# Reshaping a minibinder against a PrcB family protein

The starting design is a helical minibinder of 93 residues, set against a protease complex subunit PrcB family protein from Virgibacillus. All structures and binding outcomes here are computational predictions, and none has been measured by experiment.

Target sequence, possibly a single domain: MSDKLAFQKTKVDAAPDNVQEWIRQNRSKQQNKVFRENGKTYVVILLGQKTTGGYNVEMEQIRRAKTENGNSINLVSYSVTEPEQGSINIQVLTYPMAIAVLDGEVKGEFQFKRKKNGEK

Starting binder: SEIEELIDEFIDIVEQIYEIEDDEQLEKLVYSFVKELLRENGGDLGKVIPDAIKAAKKLIRALRSTEDPNRITIIIKAIEKLLEAIERLLKEL

Predicted structure:
Amino acid sequence: MSDKLAFQKTKVDAAPDNVQEWIRQNRSKQQNKVFRENGKTYVVILLGQKTTGGYNVEMEQIRRAKTENGNSINLVSYSVTEPEQGSINIQVLTYPMAIAVLDGEVKGEFQFKRKKNGEK
Amino acid sequence: SEIEELIDEFIDIVEQIYEIEDDEQLEKLVYSFVKELLRENGGDLGKVIPDAIKAAKKLIRALRSTEDPNRITIIIKAIEKLLEAIERLLKEL
């Protein structure tokens, strides 16, 4: 029995217009949002504005879970790669993000957990 | 490698752009990329040129796999700016 939800990674240009517009308006801030459009669910993680390249966001897992109060939720686990101090990285403003698409308009609240490096 | 990671980082940054605000945006990106390639190559301009060409080839590959006109325009402009940078590097040799 699996509580994992299947998803695919996608890019901004493949997302619906309203998702793209929201990202354009909000990408400078660290925040997450879920959209339900045309029989699909889009999960968006924005890290906000960074001053270099070298950041990467990876959506690791989406699963049904229960909160401490017993409520059913969809838990998004993600990881972030950050540039190492002293590393060579491209010196421009960047807006690291991840977008997942799930089949169907997934019901319920989505919550987000950033995994620490090496956590399993 | 560090060079391959920088090239992939450059590609990823280009892919994060979904509207061109001005010509300077892509020129600054390309300049910063070439600057970091030069640093990683120990200041050897001759080694930077093949690395920059590899980045252009990856952009061309990305271009061939997209149908979005806006995406195509951005990638073409990035290639153009990268080729201009390669031309400048060749003049410095």
């Amino acid at each position: 029995m699996s509580d994992k939800l299947a998803f695919q990674k996608t890019k901004v240009d493949a997302a619906p217009d309203n998702v793209q517009e929201w990202i354009r308006q909000n990408r400078s801030k660290q925040q997450n949002k879920v959209f339900r459009e045309n029989g699909k669910t889009y999960v968006v993680i924005l890290l906000g504005q960074k001053t270099t390249g070298g950041y990467n966001v990876e959506m690791e897992q989406i699963r049904r879970a229960k909160t401490e109060n017993g409520n059913s939720i969809n838990l998004v686990s993600y990881s972030v790669t950050e540039p190492e101090q002293g590393s060579i990285n491209i010196q421009v403003l960047t807006y690291p993000m991840a977008i997942a698409v799930l089949d169907g308009e997934v019901k319920g609240e989505f919550q987000f957990k950033r995994k620490k490096n090496g956590e399993k | 490698s560090e060079i391959e990671e920088l090239i992939d980082e450059f590609i990823d940054i280009v892919e994060q752009i979904y509207e061109i605000e001005d010509d300077e945006q892509l020129e600054k990106l390309v300049y910063s990329f070439v600057k970091e390639l030069l640093r990683e190559n120990g200041g050897d301009l001759g080694k930077v040129i093949p690395d920059a060409i590899k980045a252009a080839k990856k952009l061309i590959r990305a271009l061939r796999s997209t149908e979005d006109p806006n995406r195509i325009t951005i990638i073409i402009k990035a290639i153009e700016k990268l080729l201009e940078a390669i031309e400048r590097l060749l003049k410095e040799l």

The binder's first two helices lie along the target loop running from I88 to T94. Binder Y18, in the turn between them, rests against target V12, I23 and R24. Every replacement below is made in the binder, starting from the best design so far.

## 1. E9L and F10G

In helix 1, E9 lies against target G53 and hydrogen-bonds to target N89 and the backbone of G54 and I90. F10 grazes target I90. How do leucine and glycine fare here?

The calculation strongly disfavors the mutant and finds no reliable binding arrangement. Leucine cannot form those side-chain hydrogen bonds, and glycine may destabilize the helix. Either could be responsible.

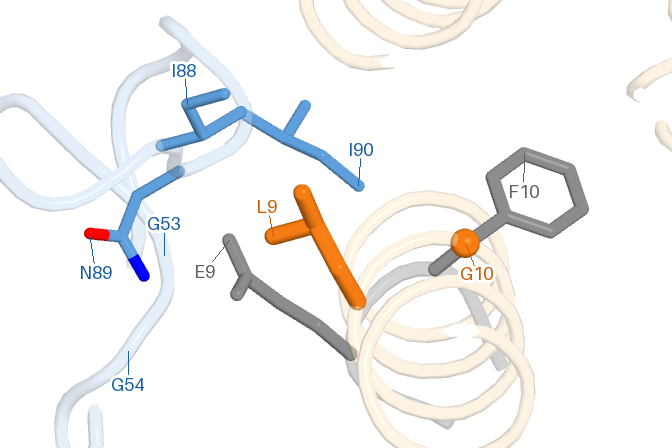
E9L and F10G, laid onto the earlier pose near target G53, G54 and I88 to I90, with old side chains gray, new ones orange and target residues blue. Dashes in these pictures mark polar contacts in a single prediction; the description keeps to bonds found in a majority of the models.

## 2. E19D and R39K

Loop residue E19 brushes target R24, and R39 in helix 2 brushes target I88. What follows from shortening both while keeping their charges?

Predicted affinity increases, and this becomes the best design so far. Neither new residue holds a lasting target contact. Binder L6 gains contact with target N89, while binder E36 loses it and Q16 gives up a hydrogen bond to the target's Y95 backbone. These shifts do not clearly explain the gain.

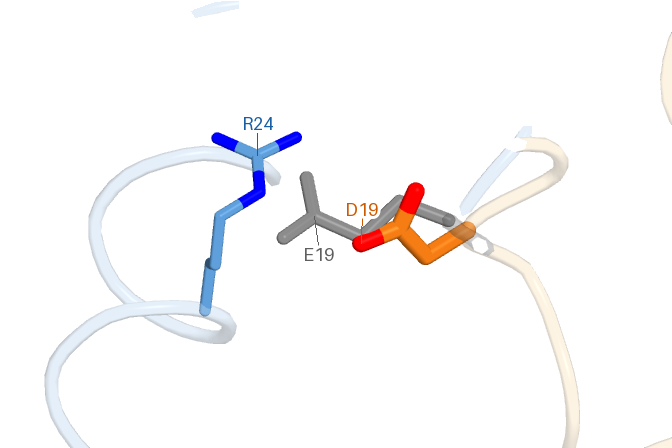
E19D beside target R24.

## 3. I13W and Q25D

I13 in helix 1 nestles against target I90, V92 and T94, while Q25 in helix 2 skims target R27 and Y95. What do tryptophan and aspartate do?

The pair is predicted to be very harmful, leaving the binder's placement uncertain. Tryptophan may be too large for the space isoleucine fills, although Q25D could contribute.

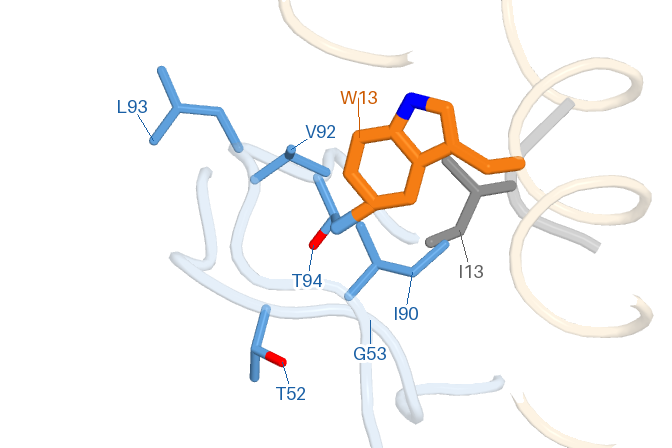
I13W among target T52, G53, I90 and V92 to T94.

## 4. E2R, F33V and R71H

E2 in helix 1 grazes target I88, F33 in helix 2 rests on target I90, and R71 in helix 4 forms a salt bridge with target D13. How does the triple replacement compare?

Predicted affinity falls sharply. Yet R2 hydrogen-bonds to the target's I88 backbone, V33 still meets target I90, and H71 hydrogen-bonds to target D13. The contacts identify no culprit, though valine may leave a gap where the ring was.

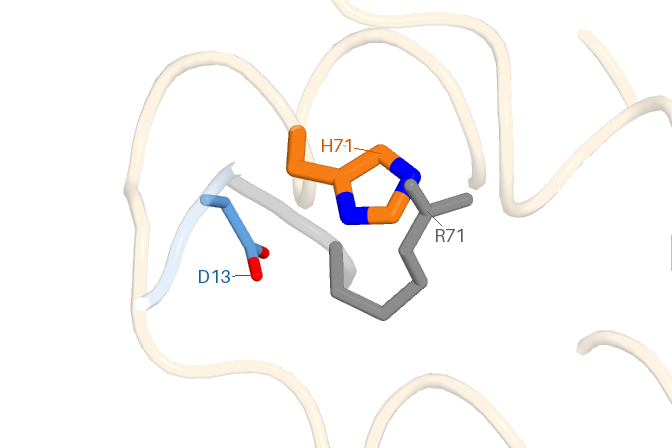
R71H beside target D13.

## 5. E40R and D68A

E40 in helix 2 leans on target I88, and loop residue D68 sits near the similarly charged target D13. What happens when both acids go?

The calculation shows little difference, so neither replacement is kept. R40 still meets target I88, and A68 just reaches target D13. Binder D19 gains a salt bridge with target R24, and Q16 recovers its hydrogen bond. Removing an apparent repulsion need not improve a design.

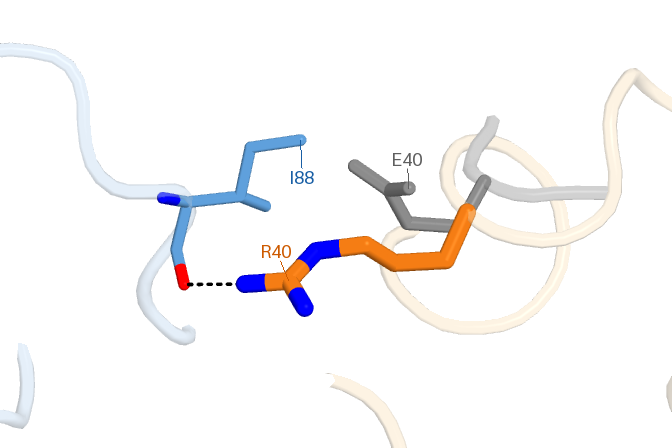
E40R beside target I88.

## 6. E9I and E40R

E9 contacts target G53 and hydrogen-bonds to target N89 and the I90 backbone, while E40 touches target I88. What is the effect of isoleucine and arginine?

Together they are predicted to be harmless, and the best design so far stands. I9 rests against target N89 and I90 without hydrogen bonds, and R40 stays on target I88. New contacts from binder E2, E5 and L6 to the same loop may compensate.

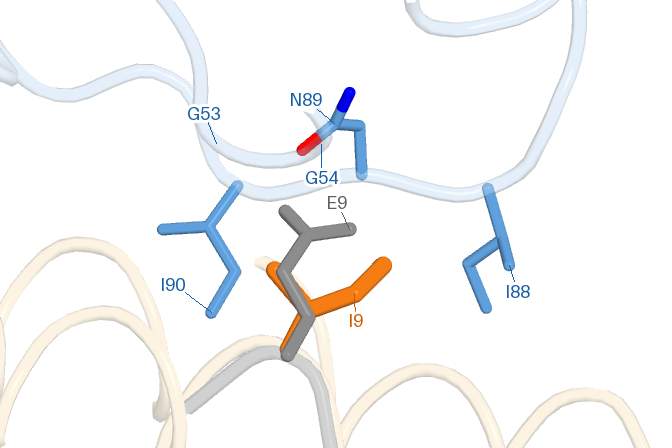
E9I near target G53, G54 and I88 to I90.

## 7. Q16A and D68N

Q16 in helix 1 lightly touches target Y55 and T94 to P96, and D68 lies near target D13. How do alanine and asparagine perform?

This mutant is heavily disfavored by the calculation, with no dependable docking position. The old contacts offer little explanation: Q16's are slight, and mutant 5 tolerates losing the charge of D68.

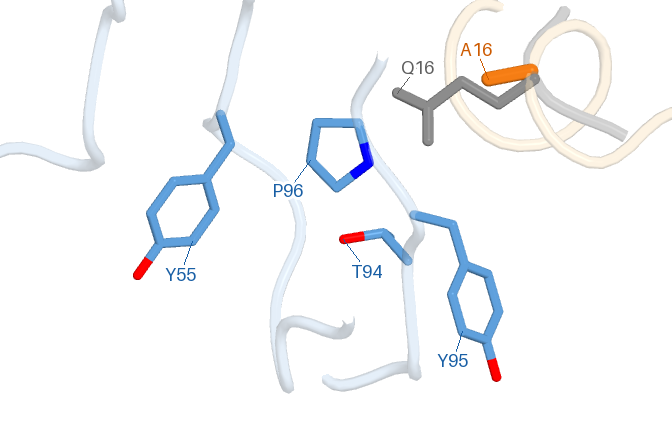
Q16A, laid onto the earlier pose near target Y55 and T94 to P96.

## 8. E9Q and Q16N

E9 hydrogen-bonds to target N89 and the I90 backbone, while Q16 skims the region around target Y95. What comes of neutralizing the first and shortening the second?

The calculation favors the pair, making this the best design so far. Q9 preserves the hydrogen bonds and the fit against target G53, N89 and I90, while N16 has no persistent contact. A neutral amide may be easier to bury than a carboxylate, but Q16N could share the credit.

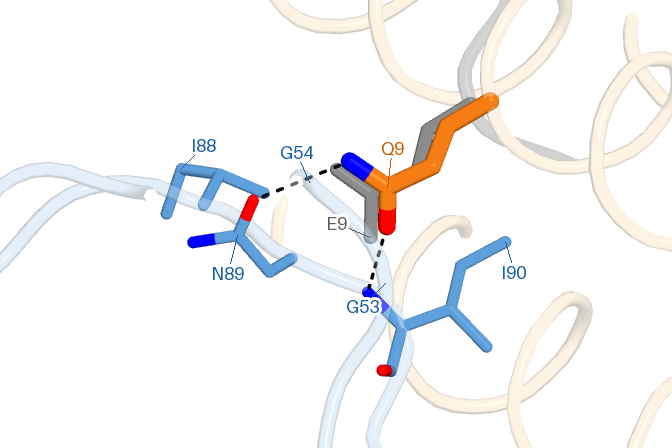
E9Q near target G53, G54 and I88 to I90.

## 9. Q9I and I13V

Q9 hydrogen-bonds to target N89 and the I90 backbone, and I13 spans target I90 and T94. How does this pair of branched hydrophobic replacements fare?

Predicted affinity decreases. I9 keeps the close fit but loses the hydrogen bonds, and V13 reaches only target T94. Since isoleucine at position 9 is tolerated in mutant 6, the shorter valine is a suspect, though the comparison is now against glutamine at position 9.

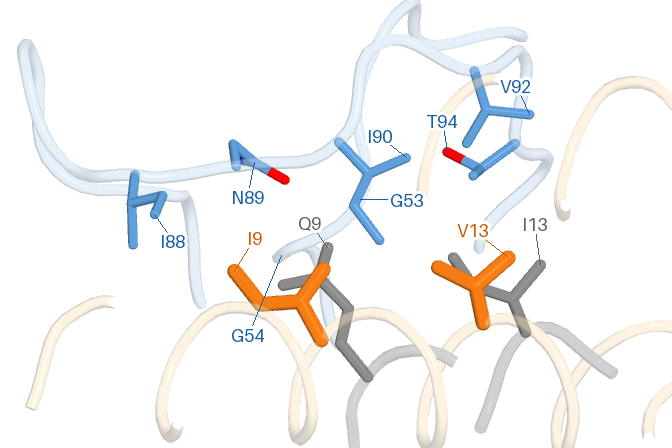
Q9I and I13V near target G53, G54, I88 to I90, V92 and T94.

## 10. Q9H, I13W and S32I

Q9 and I13 both contact target I90, while S32 in helix 2 hydrogen-bonds to the target's Q91 backbone. What results from enlarging all three?

The combination is predicted to be severely harmful, and no convincing complex emerges. Crowding is plausible, especially as mutant 3 also carries W13, but no replacement is tested alone.

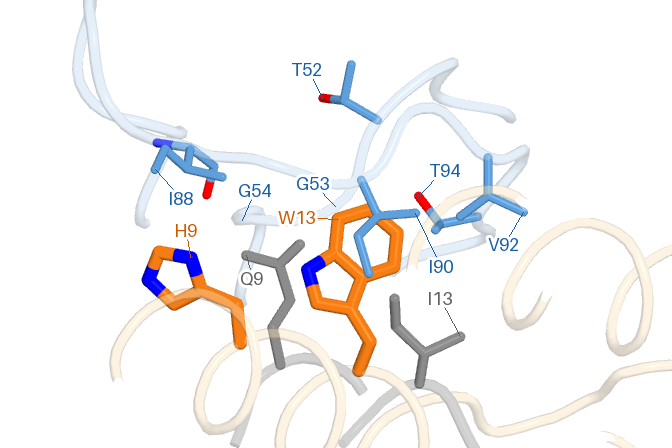
I13W and Q9H near target T52 to G54, I88, I90, V92 and T94.

## 11. Q9W and I13Q

Q9 fits against target G53, N89 and I90, and I13 against target I90 and T94. What if the first becomes aromatic and the second polar?

Predicted affinity drops steeply, and the binder's position is unresolved. Tryptophan probably crowds the target backbone, while glutamine may suit the nonpolar surface of target I90 poorly.

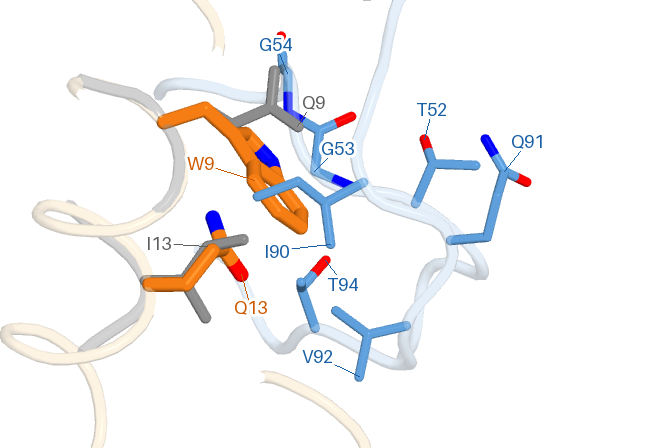
Q9W and I13Q, laid onto the earlier pose near target T52 to G54, I90 to V92 and T94.

## 12. L6F and D19Y

L6 in helix 1 lies on target I88 and N89, and D19 brushes target R24. What do two aromatic rings bring?

The calculation is essentially indifferent, and the mutant is set aside. F6 extends to target I90, while Y19 finds no stable partner. Binder Q9 and F33 lose side-chain packing with target I90, and I13 with target T94, so the larger ring may merely trade contacts.

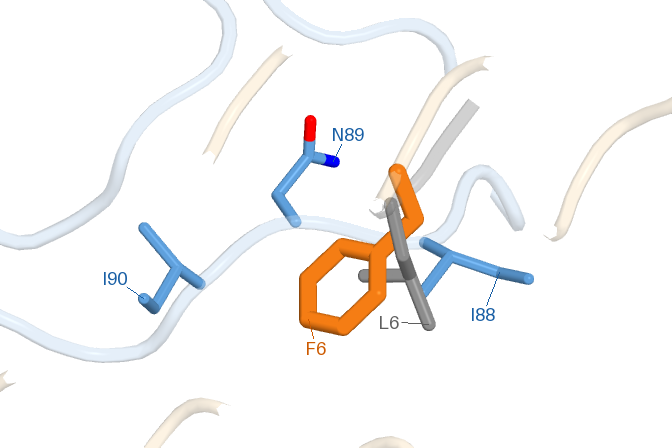
L6F beside target I88 to I90.

## 13. Y18P and L29Q

Y18 lies against target V12, I23 and R24 and hydrogen-bonds to target R27. L29 in helix 2 covers target I90 and V92. How do proline and glutamine compare?

They are strongly disfavored by the calculation, which cannot place the binder with confidence. Proline may distort the loop, and glutamine puts a polar group against a hydrophobic patch.

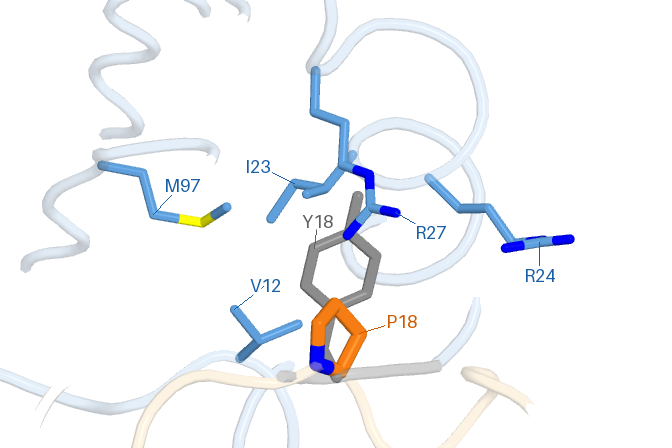
Y18P near target V12, I23, R24, R27 and M97.

## 14. Q25E, E36A and R71M

Q25 skims target R27, L93 and Y95, E36 in helix 2 grazes target I88 to Q91, and R71 pairs with target D13. What is the net effect of replacing them?

The set is predicted to be helpful and becomes the best design so far. A36 settles against target I90, and binder K39 reaches target I88. E25 and M71 make no sustained contact, so the salt bridge is dispensable here. Alanine may let helix 2 sit more snugly, though its contribution is not isolated.

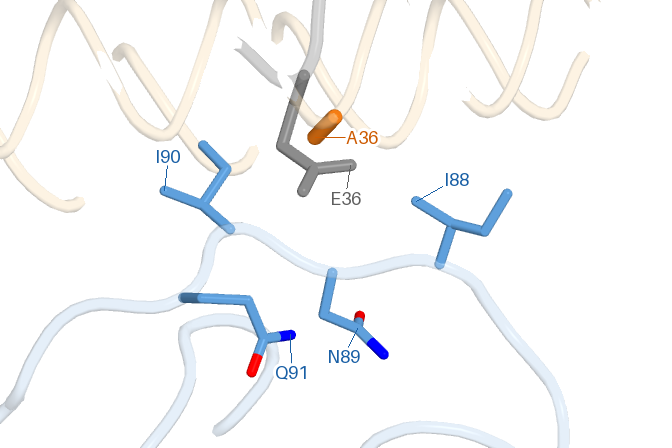
E36A beside target I88 to Q91.

## 15. D12S, Y18T and A62I

Binder D12 in helix 1 and A62 in helix 3 have no regular target partners, while Y18 rests on target V12. How does the design respond to these replacements?

Predicted affinity holds about level, and none is adopted. S12 and I62 stay clear of the target, while T18 lightly touches target V12, I23, R24 and R27. The tyrosine ring appears nonessential.

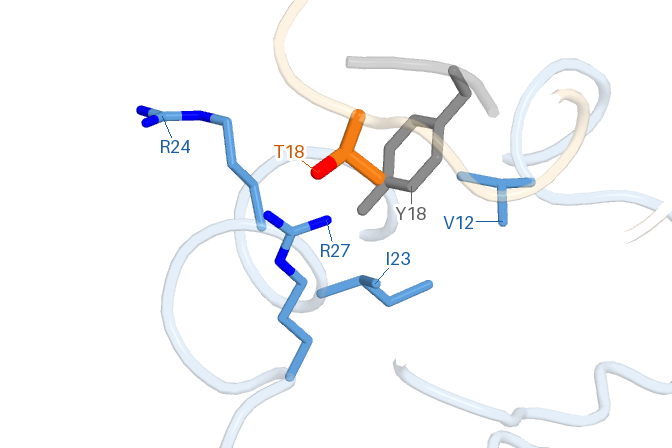
Y18T near target V12, I23, R24 and R27.

## 16. I13M, Y18W and F33Y

I13 meets target I90 and T94, Y18 meets target V12, and F33 meets target I90. What follows when each keeps its general character but changes shape?

The calculation disfavors the mutant. W18 reaches more of the target, adding Q20, I23 and R24, and Y33 stays on target I90. However, M13 trades target T94 for G53, and binder L29, A36 and E40 lose their previous contacts. A disturbed central fit may outweigh gains at the edge.

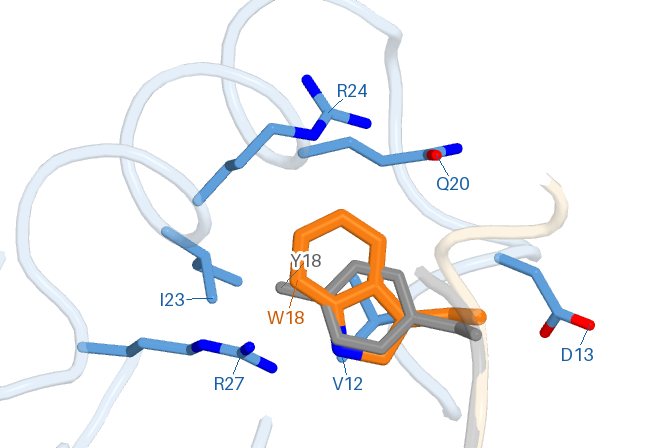
Y18W near target V12, D13, Q20, I23, R24 and R27.

## 17. Q9T and S32M

Q9 hydrogen-bonds to target N89 and the I90 backbone, and S32 to the target's Q91 backbone. How do threonine and methionine fare?

The pair is predicted to be harmful. T9 touches target G53 and I90, and M32 lies on target Q91 and V92, but the hydrogen bonds disappear. Binder I13 also loses target I90. Threonine may be too short to stand in for glutamine, or methionine may push the loop away.

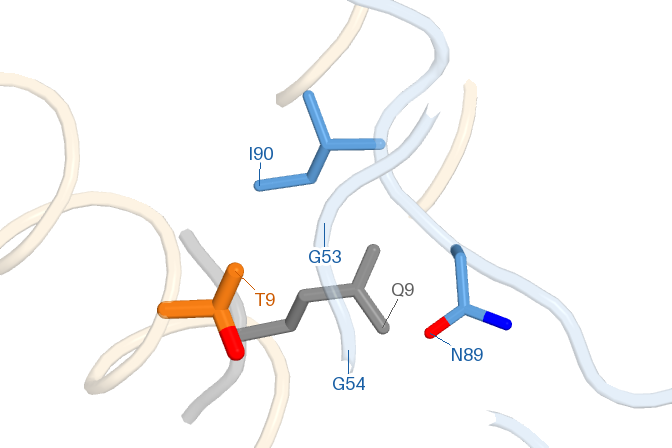
Q9T near target G53, G54, N89 and I90.

## 18. Y18T and S32A

Y18 rests on target V12, and S32 hydrogen-bonds to the target's Q91 backbone. What happens when both shrink?

Predicted affinity is about unchanged, so the best design so far stays. T18 hydrogen-bonds to target R27 and, through its backbone, to target R24. A32 only skims target I90 to V92. The serine's hydrogen bond seems expendable, unless the new bonds offset its loss.

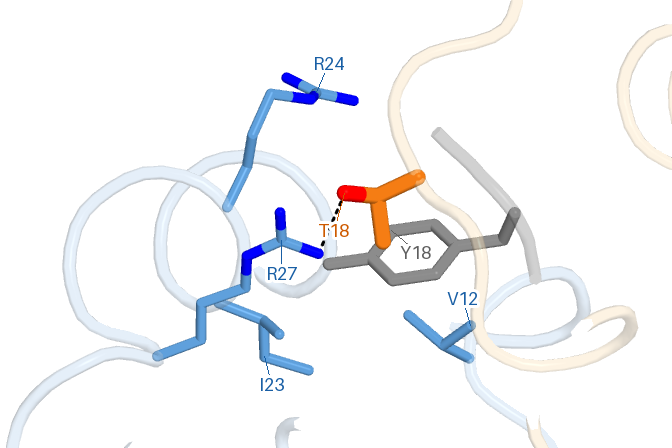
Y18T near target V12, I23, R24 and R27.

## What the target wants

Mutant 14 is the best overall, with a confidently modeled interface and much higher predicted affinity than the start. It carries E9Q, Q16N, E19D, Q25E, E36A, R39K and R71M.

Final binder: SEIEELIDQFIDIVENIYDIEDDEELEKLVYSFVKALLKENGGDLGKVIPDAIKAAKKLIRALRSTEDPNMITIIIKAIEKLLEAIERLLKEL

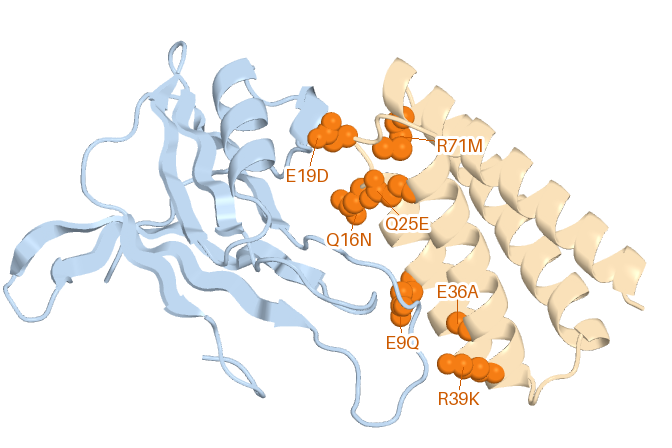
The final complex, with the target pale blue, the binder pale orange and side chains that differ from the start as orange spheres.

The predictions favor a close, largely hydrophobic fit around target I88 to T94. Binder F10, I13, F33 and A36 gather around target I90, L29 covers target V92, and L6, K39 and E40 meet target I88. Glutamine is the preferred residue at binder position 9, where it hydrogen-bonds to target N89 and the I90 backbone. Serine or alanine suits position 32.

The edge is more forgiving in these models. Binder position 18 accepts tyrosine or threonine, and D19 ends in a salt bridge with target R24 that appears optional. Neither pairing with target D13 nor removing the acid near it emerges as a priority.

The calculations argue for keeping I13 and F33, since every mutant that replaces either is disfavored. They also caution against rings at binder position 9, bulk at 32, a polar residue at 29, glycine at 10 and proline at 18. Each warning comes from combined replacements, so the individual causes remain inferences.